# Changing a nanobody against Desulfovibrio TonB

This site on the energy transducer TonB from Desulfovibrio sp. asks a binder to satisfy mixed chemistry. A helix presents an acidic side chain beside methionines and a leucine, while nearby strands set valines among polar groups. A binder has to cover the greasy parts without leaving the polar ones buried and unpaired.

Target sequence: MEAPDTTVGGGGLNDVYMGQVMLAVRPNWSFTSATRLNLVCVVRVKVNLQGEVEKVDVTQSSGNAQYDSSAANAIWRTSRAGAFPPPPSEQYTELDLVFTLNELMGR

Starting nanobody: QVQLQESGGGLVQAGGSLRLSCAASGSSISTLDMGWYRQAPGKLRELVAAIDSDGGTNYADSVKGRFTISRDNAKNTVYLQMNSLKAEDTAVYYCNALRERWFYAILYWGQGTQVTVSS

Modelled complex:
Amino acid sequence: MEAPDTTVGGGGLNDVYMGQVMLAVRPNWSFTSATRLNLVCVVRVKVNLQGEVEKVDVTQSSGNAQYDSSAANAIWRTSRAGAFPPPPSEQYTELDLVFTLNELMGR
Amino acid sequence: QVQLQESGGGLVQAGGSLRLSCAASGSSISTLDMGWYRQAPGKLRELVAAIDSDGGTNYADSVKGRFTISRDNAKNTVYLQMNSLKAEDTAVYYCNALRERWFYAILYWGQGTQVTVSS
Repeated sequence: MEAPDTTVGGGGLNDVYMGQVMLAVRPNWSFTSATRLNLVCVVRVKVNLQGEVEKVDVTQSSGNAQYDSSAANAIWRTSRAGAFPPPPSEQYTELDLVFTLNELMGR
Repeated sequence: QVQLQESGGGLVQAGGSLRLSCAASGSSISTLDMGWYRQAPGKLRELVAAIDSDGGTNYADSVKGRFTISRDNAKNTVYLQMNSLKAEDTAVYYCNALRERWFYAILYWGQGTQVTVSS
């Protein structure tokens, strides 16, 4: 069994670009639930240098399939709208984005 | 940077109990949301229990009434008391810490501890 990565999200220039990405994605992200759980999923995104999303994979499930799909769908909608920020270089073309329900709900 | 180390796993008979501990270092957990996840072979990792920085707790339906999460900020440690264990509780259990910023979140994970429940 291989140990999971110990830190997901954050760090350096990656923090700036990741913040820009999440700001662009948030308007296209919706999920309705009465759950009190802070659902958290991680989505791996492959994007080209022009900002076109090529692949979206939920790599760490929240345990709620509808929530996981909402995060993936938000990314696709952002790309289709032409709003996904182009990566600043080749090293940022594969991203691990952390989606938390508390962040979506503003709580 | 937060580093997390789980302990307390092992082999236990169905109906038995275990207490998992998660010791944090590198930063205080007092402002972090903490949680326990588990991953069984061939399955995705799933939330078991969470405790926010204010002490609010939430549990997966499958463990409500059997598991209790708690935190001791003075010891920088989070616990999972696991009672009435069942075979389906067999998994690697991971501690995590969640730091939320204005535009994104950072997850920190431990290395995991194996819990095996025999029937």

All structures and binding outcomes here come from prediction, with no assay behind them. Numbering is sequential along each chain, rather than by an antibody scheme.

At the start, the binder's CDR3 spans the target's helix, strands and N-terminal segment, with help from CDR2 and the framework. Each design is made from, and compared with, the best so far, called the incumbent. Changes are always in the binder.

## Asp33→Pro

Asp33 in CDR1 only grazes the target's Asn38 and Asn102. Replacing it with proline is predicted to impair binding, and no reliable pose emerges. Proline removes a backbone NH and restricts the chain, so it may disturb the nanobody itself.

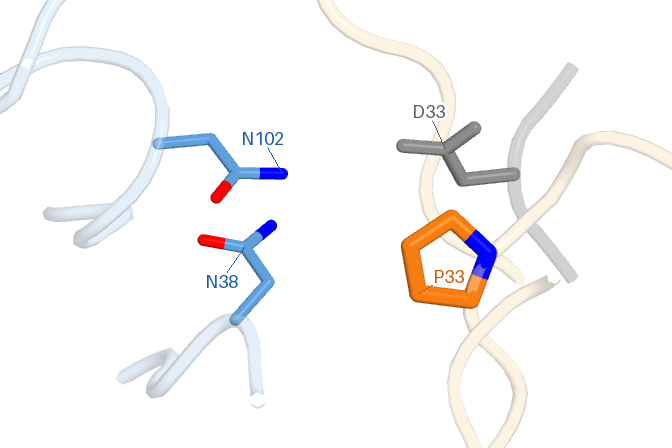
Asp33→Pro near target Asn38 and Asn102, with the old side chain gray, the new one orange and target residues blue. Each close-up shows one of several predicted models, with close polar atoms joined by dashes; the text counts only contacts that most of the models share.

## Leu107→Val

Leu107 in CDR3 packs against the target's Val40 and Val98, and its backbone hydrogen bonds to that of Val8. With valine, predicted affinity falls sharply and the complex cannot be placed confidently. The shorter branch probably fails to reach the strand surface.

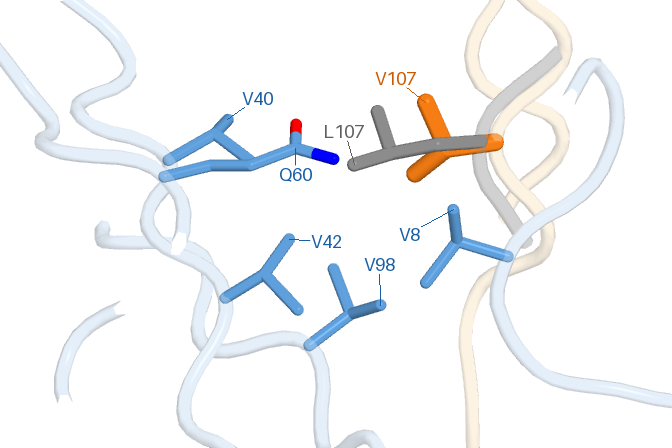
Leu107→Val, overlaid on the earlier pose, with target Val8, Val40, Gln60 and Val98.

## Gly56→Leu/Tyr104→His

Gly56 in CDR2 has no consistent contact, while Tyr104 in CDR3 rests on the target's Asp15. The pair is predicted to be beneficial and becomes the incumbent.

Leu56 also lacks a steady partner, and His104 lightly brushes target Gly9, Gly19 and Met22. In the framework, Leu44 gains packing on target Thr59, and Arg45 a backbone hydrogen bond with Ser61. The smaller ring may let the binder settle differently, but neither change is tested alone.

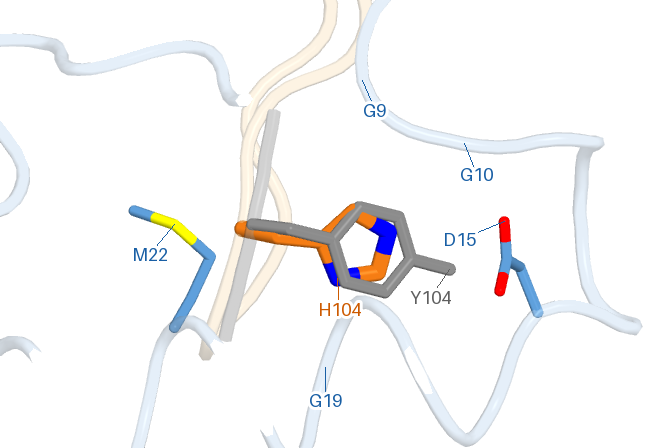
Tyr104→His with target Gly9, Asp15, Gly19 and Met22.

## Ile106→Leu/Leu107→Ala

Ile106 in CDR3 skims the target from Thr7 to Gly10, and Leu107 covers Val40 and Val98. Computed binding goes down steeply, leaving no dependable pose. Alanine's lack of reach would fit the earlier valine result, although Leu106 may contribute.

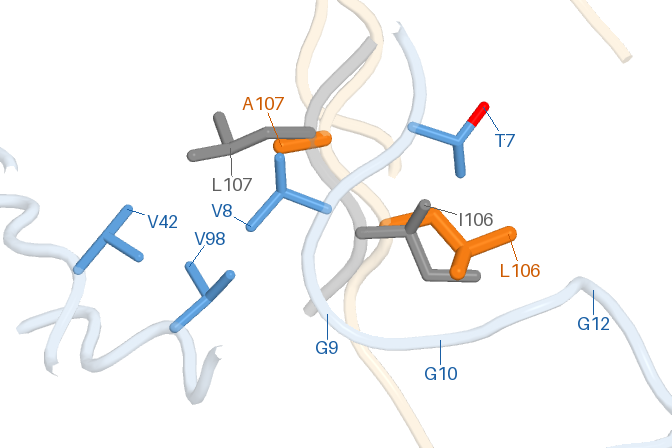
Ile106→Leu/Leu107→Ala, overlaid on the earlier pose, with target Thr7 to Gly10, Val42 and Val98.

## Leu107→Val/Tyr108→Ser

Beside Leu107 and its valine partners, Tyr108 lies against the target's Thr7. Shortening both is predicted to be strongly deleterious, and the pose is uncertain. Val107 alone already does comparable damage, so this says little about serine.

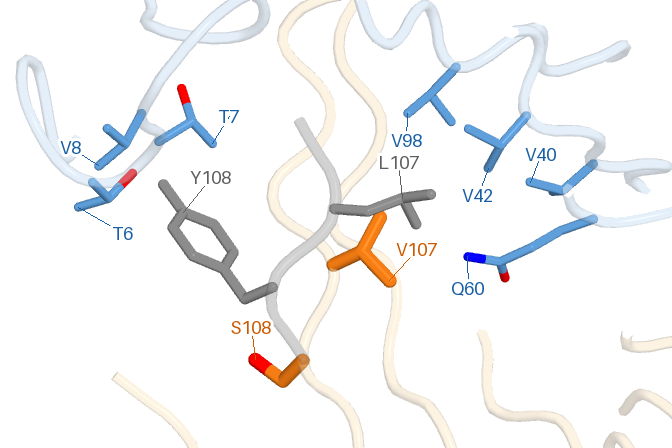
Leu107→Val/Tyr108→Ser with target Thr7, Val8, Val40 and Val98.

## Ile106→Pro

Ile106 has only glancing contact with the target's N-terminal segment. Proline here is predicted to impair binding severely, with no trustworthy pose. Its ring may bend the backbone next to Leu107, which pairs with target Val8.

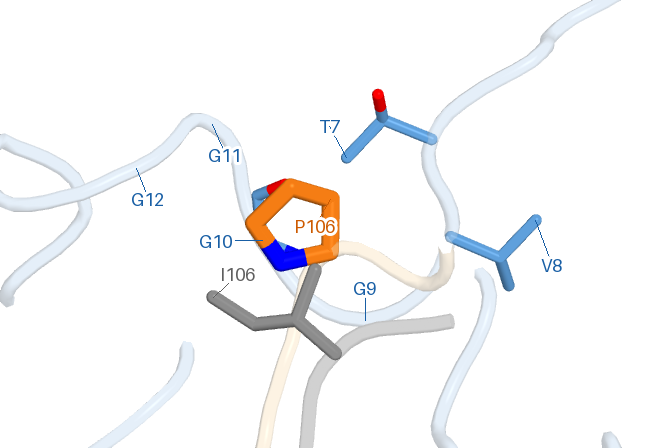
Ile106→Pro, overlaid on the earlier pose, with target Thr7 to Gly12.

## Ile106→Val/Leu107→Ser

This design trims both the lightly engaged Ile106 and Leu107, which sits on target Val40 and Val98. Predicted affinity falls a long way, and no clear pose is found. A short residue at 107 is again the likely culprit, though the pair does not isolate it.

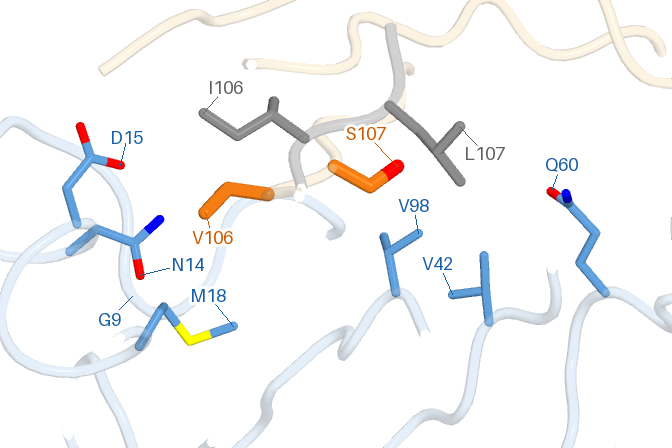
Ile106→Val/Leu107→Ser with target Asp15, Met18, Gln60 and Val98.

## Phe103→Asn/Leu107→Gln

Phe103 in CDR3 lies on the target helix at Gly19 and Leu23, and Leu107 still bridges Val8, Val40 and Val98. Computed binding goes up, and both changes are carried forward.

The pose shifts. Asn103 keeps the same helix partners, while Gln107 packs on Val98 and hydrogen bonds to target Gln60. The binder's Tyr37 also bonds to Gln60, and His104 gains packing on Met18. The backbone bonds to target Thr6, Val8 and Ser61 disappear, as does Tyr108's contact with Thr7.

Glutamine plausibly supplies the reach that valine, alanine and serine lack, with an amide tip suited to Gln60. Its share of the gain cannot be separated from Asn103's.

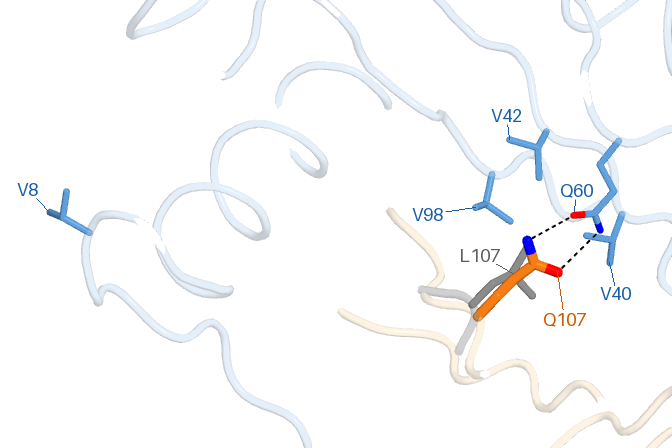
Leu107→Gln with target Val8, Val40, Gln60 and Val98.

## Leu98→His

Leu98 in CDR3 packs against the target's Thr100. Histidine is predicted to be highly deleterious and yields no convincing pose. A rigid, polar ring probably fits poorly where leucine meets the strand.

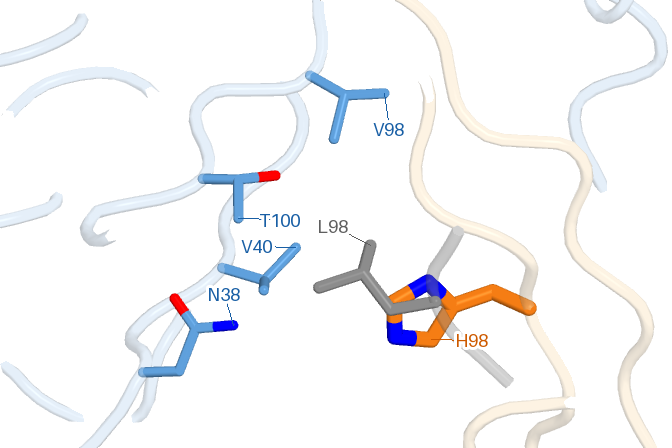
Leu98→His with target Asn38, Val40, Val98 and Thr100.

## Trp102→Leu/His104→Tyr

In CDR3, Trp102 rests on target Ala3 and Pro4, while His104 hydrogen bonds to Asp15 and packs on it and Met18. The combination is predicted to be neutral, so the incumbent stays.

In a shifted pose, Leu102 just grazes target Arg26, and Tyr104 packs on Asp15 without the hydrogen bond. The contacts do not explain why these losses cost so little.

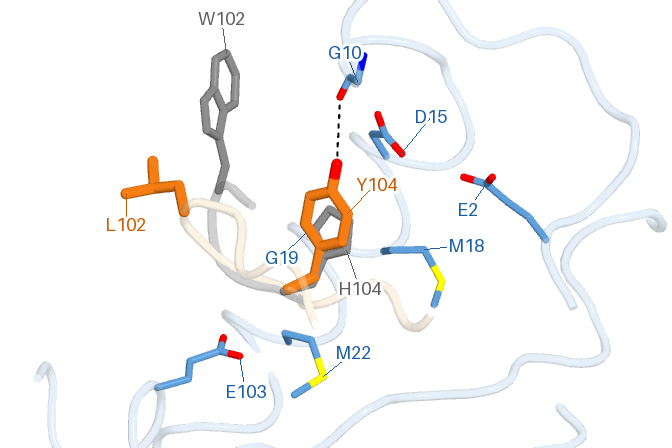
Trp102→Leu/His104→Tyr with target Asp15, Met18, Gly19 and Met22.

## Trp102→Met

Trp102, on target Ala3 and Pro4, now changes alone. Computed binding is essentially unchanged, and tryptophan is retained. Met102 makes only slight contact with Gly19, suggesting that packing on the target's N-terminal tip is worth little.

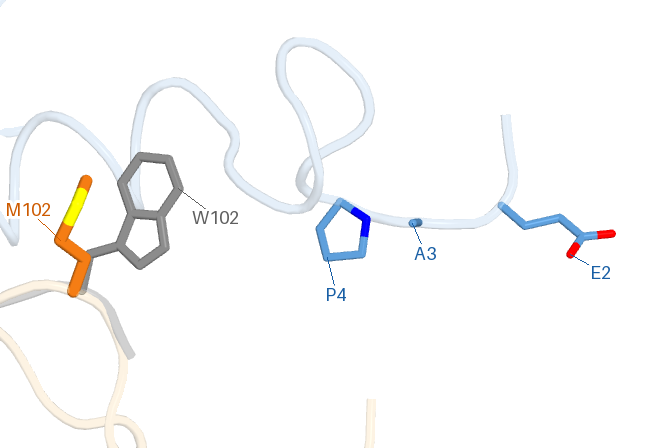
Trp102→Met with target Glu2, Ala3 and Pro4.

## Ile106→Val

In the current pose, Ile106 only brushes the target's Asp15. Valine is predicted to improve binding and joins the incumbent.

Val106 has no steady contact, and the binder's Glu100 loses its hydrogen bond to target Thr100, so the contacts offer no clear explanation. The result does suggest that Ser107 drove the earlier loss with Val106, although the background differs.

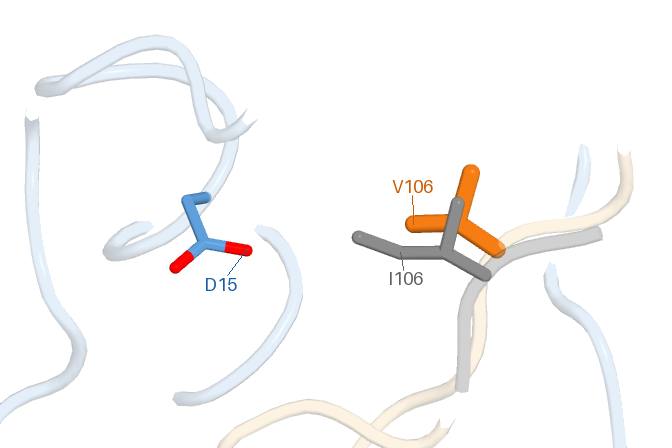
Ile106→Val with target Asp15.

## Leu56→Ser/Arg101→Tyr

Leu56 now lightly touches target Arg36 and Leu37, and Arg101 in CDR3 grazes Asp15. Predicted affinity falls heavily.

Neither new residue holds a contact, and the pose moves. The binder's Asp33 loses its hydrogen bond to Asn38, and Trp102 leaves Gly19. Glu100 bonds to target Asn38 and Thr100 and escapes the like charge of Glu103, evidently without compensating. Losing either the positive charge near Asp15 or the hydrophobic cover near Leu37 could be responsible.

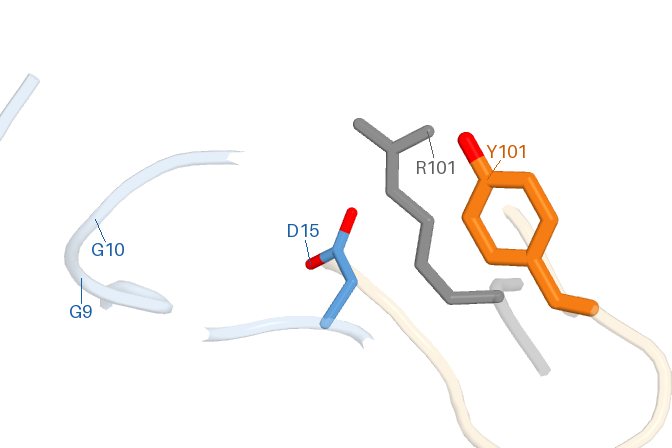
Arg101→Tyr with target Gly9, Gly10 and Asp15.

## Arg99→Val

Arg99 in CDR3 has no consistent target partner. Valine is predicted to be beneficial and is kept. It makes no steady contact either, so any effect is presumably indirect, perhaps through a β-branched residue steadying the loop.

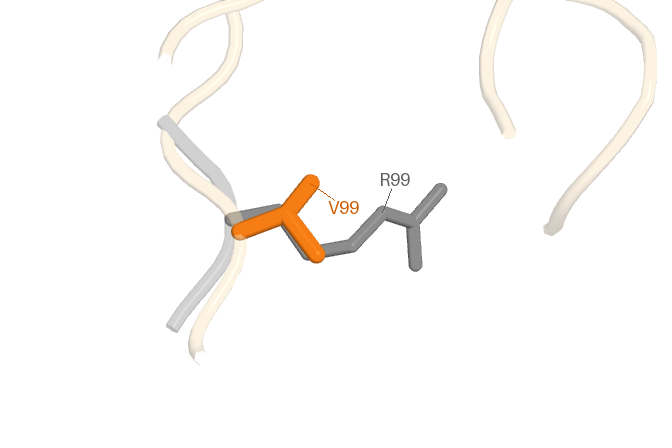
Arg99→Val, with no target residue close enough to draw.

## Trp102→Ser

In this incumbent, Trp102 lies across the target helix at Val16, Gly19, Gln20 and Leu23. With serine, computed binding goes down.

The pose shifts, and Ser102 merely brushes target Glu103. Leucine and methionine were tolerated when tryptophan sat elsewhere, so the inference is that this position wants hydrophobic bulk, without proof that it must be tryptophan.

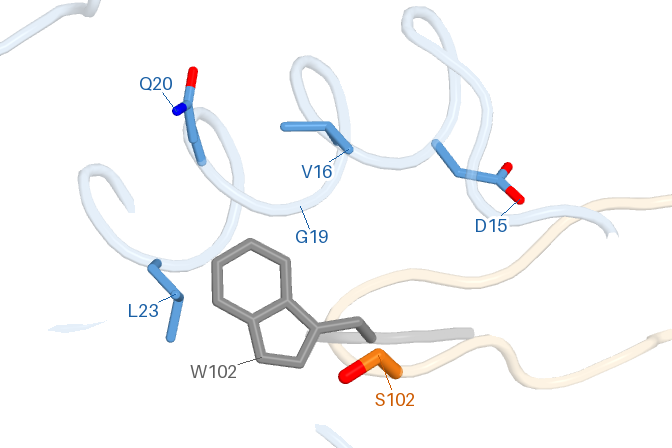
Trp102→Ser with target Val16, Gly19, Gln20 and Leu23.

## Leu98→Ile/Arg101→Leu

Leu98 packs on target Thr100, and Arg101 now forms a salt bridge with Asp15. Together the changes are predicted to impair binding.

Ile98 packs on Val40 instead, and Leu101 only skims Gly9, Asp15 and Glu103. Trp102 loses Val16 and Gln20, though Glu100 regains its bond to Thr100. The missing salt bridge is a plausible cause, consistent with the Tyr101 design, but Ile98 may share the blame.

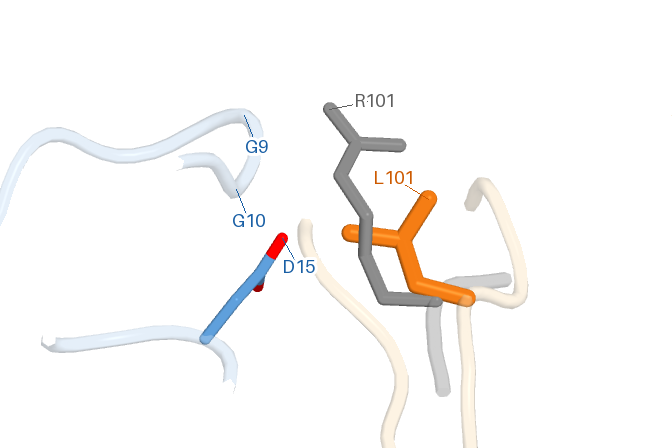
Arg101→Leu with target Gly9, Gly10 and Asp15.

## His104→Trp

His104 hydrogen bonds to target Asp15 and nestles against Met18, Gly19 and Met22. Tryptophan is predicted to be strongly deleterious.

Trp104 still packs on Asp15, Gly19 and Met22, but loses the hydrogen bond and Met18. As the pose shifts, Glu100 bonds to Asn38, while Arg101's salt bridge breaks and Trp102 leaves Val16 and Gly19. Since tyrosine was tolerated earlier alongside Leu102, the likely problem is the bulkier double ring displacing its neighbors.

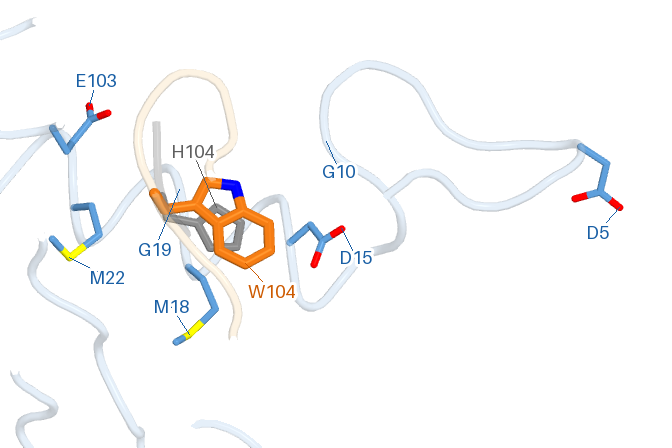
His104→Trp with target Asp15, Met18, Gly19 and Met22.

## What this target wants

The best design overall carries Gly56→Leu/Arg99→Val/Phe103→Asn/Tyr104→His/Ile106→Val/Leu107→Gln. Its predicted binding is far better than the starting nanobody's, and its modelled interface is confident.

Final sequence: QVQLQESGGGLVQAGGSLRLSCAASGSSISTLDMGWYRQAPGKLRELVAAIDSDGLTNYADSVKGRFTISRDNAKNTVYLQMNSLKAEDTAVYYCNALVERWNHAVQYWGQGTQVTVSS

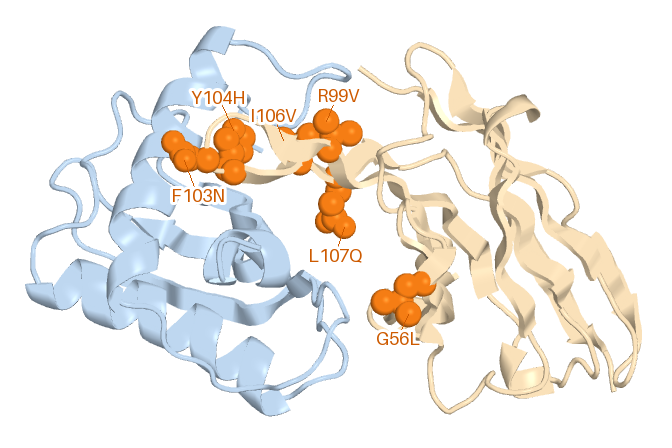
The final complex, with the target pale blue, the binder pale orange and the changed side chains as orange spheres.

On the target helix, the predictions favor binder Arg101 and a compact His104 pairing with Asp15, and a large hydrophobic residue at 102 covering Val16 to Leu23. Asn103 suffices against Gly19 and Leu23.

On the strands, they favor Leu98 against target Thr100 and a long side chain at 107. Gln107 joins Ala105 on target Val98, and joins Tyr37 and Trp109 around Gln60. At the target's loop, binder Asp33 bonds to Asn38, while Leu56 and Asn58 cover Leu37. Valine is favored at 99 and 106 despite making no steady contact.

The predictions argue against proline at 33 or 106, short residues at 107, histidine at 98, serine at 102, tryptophan at 104 and, less certainly, removing the charge at 101. Extra hydrogen bonds from binder Glu100 are a poor guide, since they repeatedly appear in designs that loosen the modelled hold on the helix.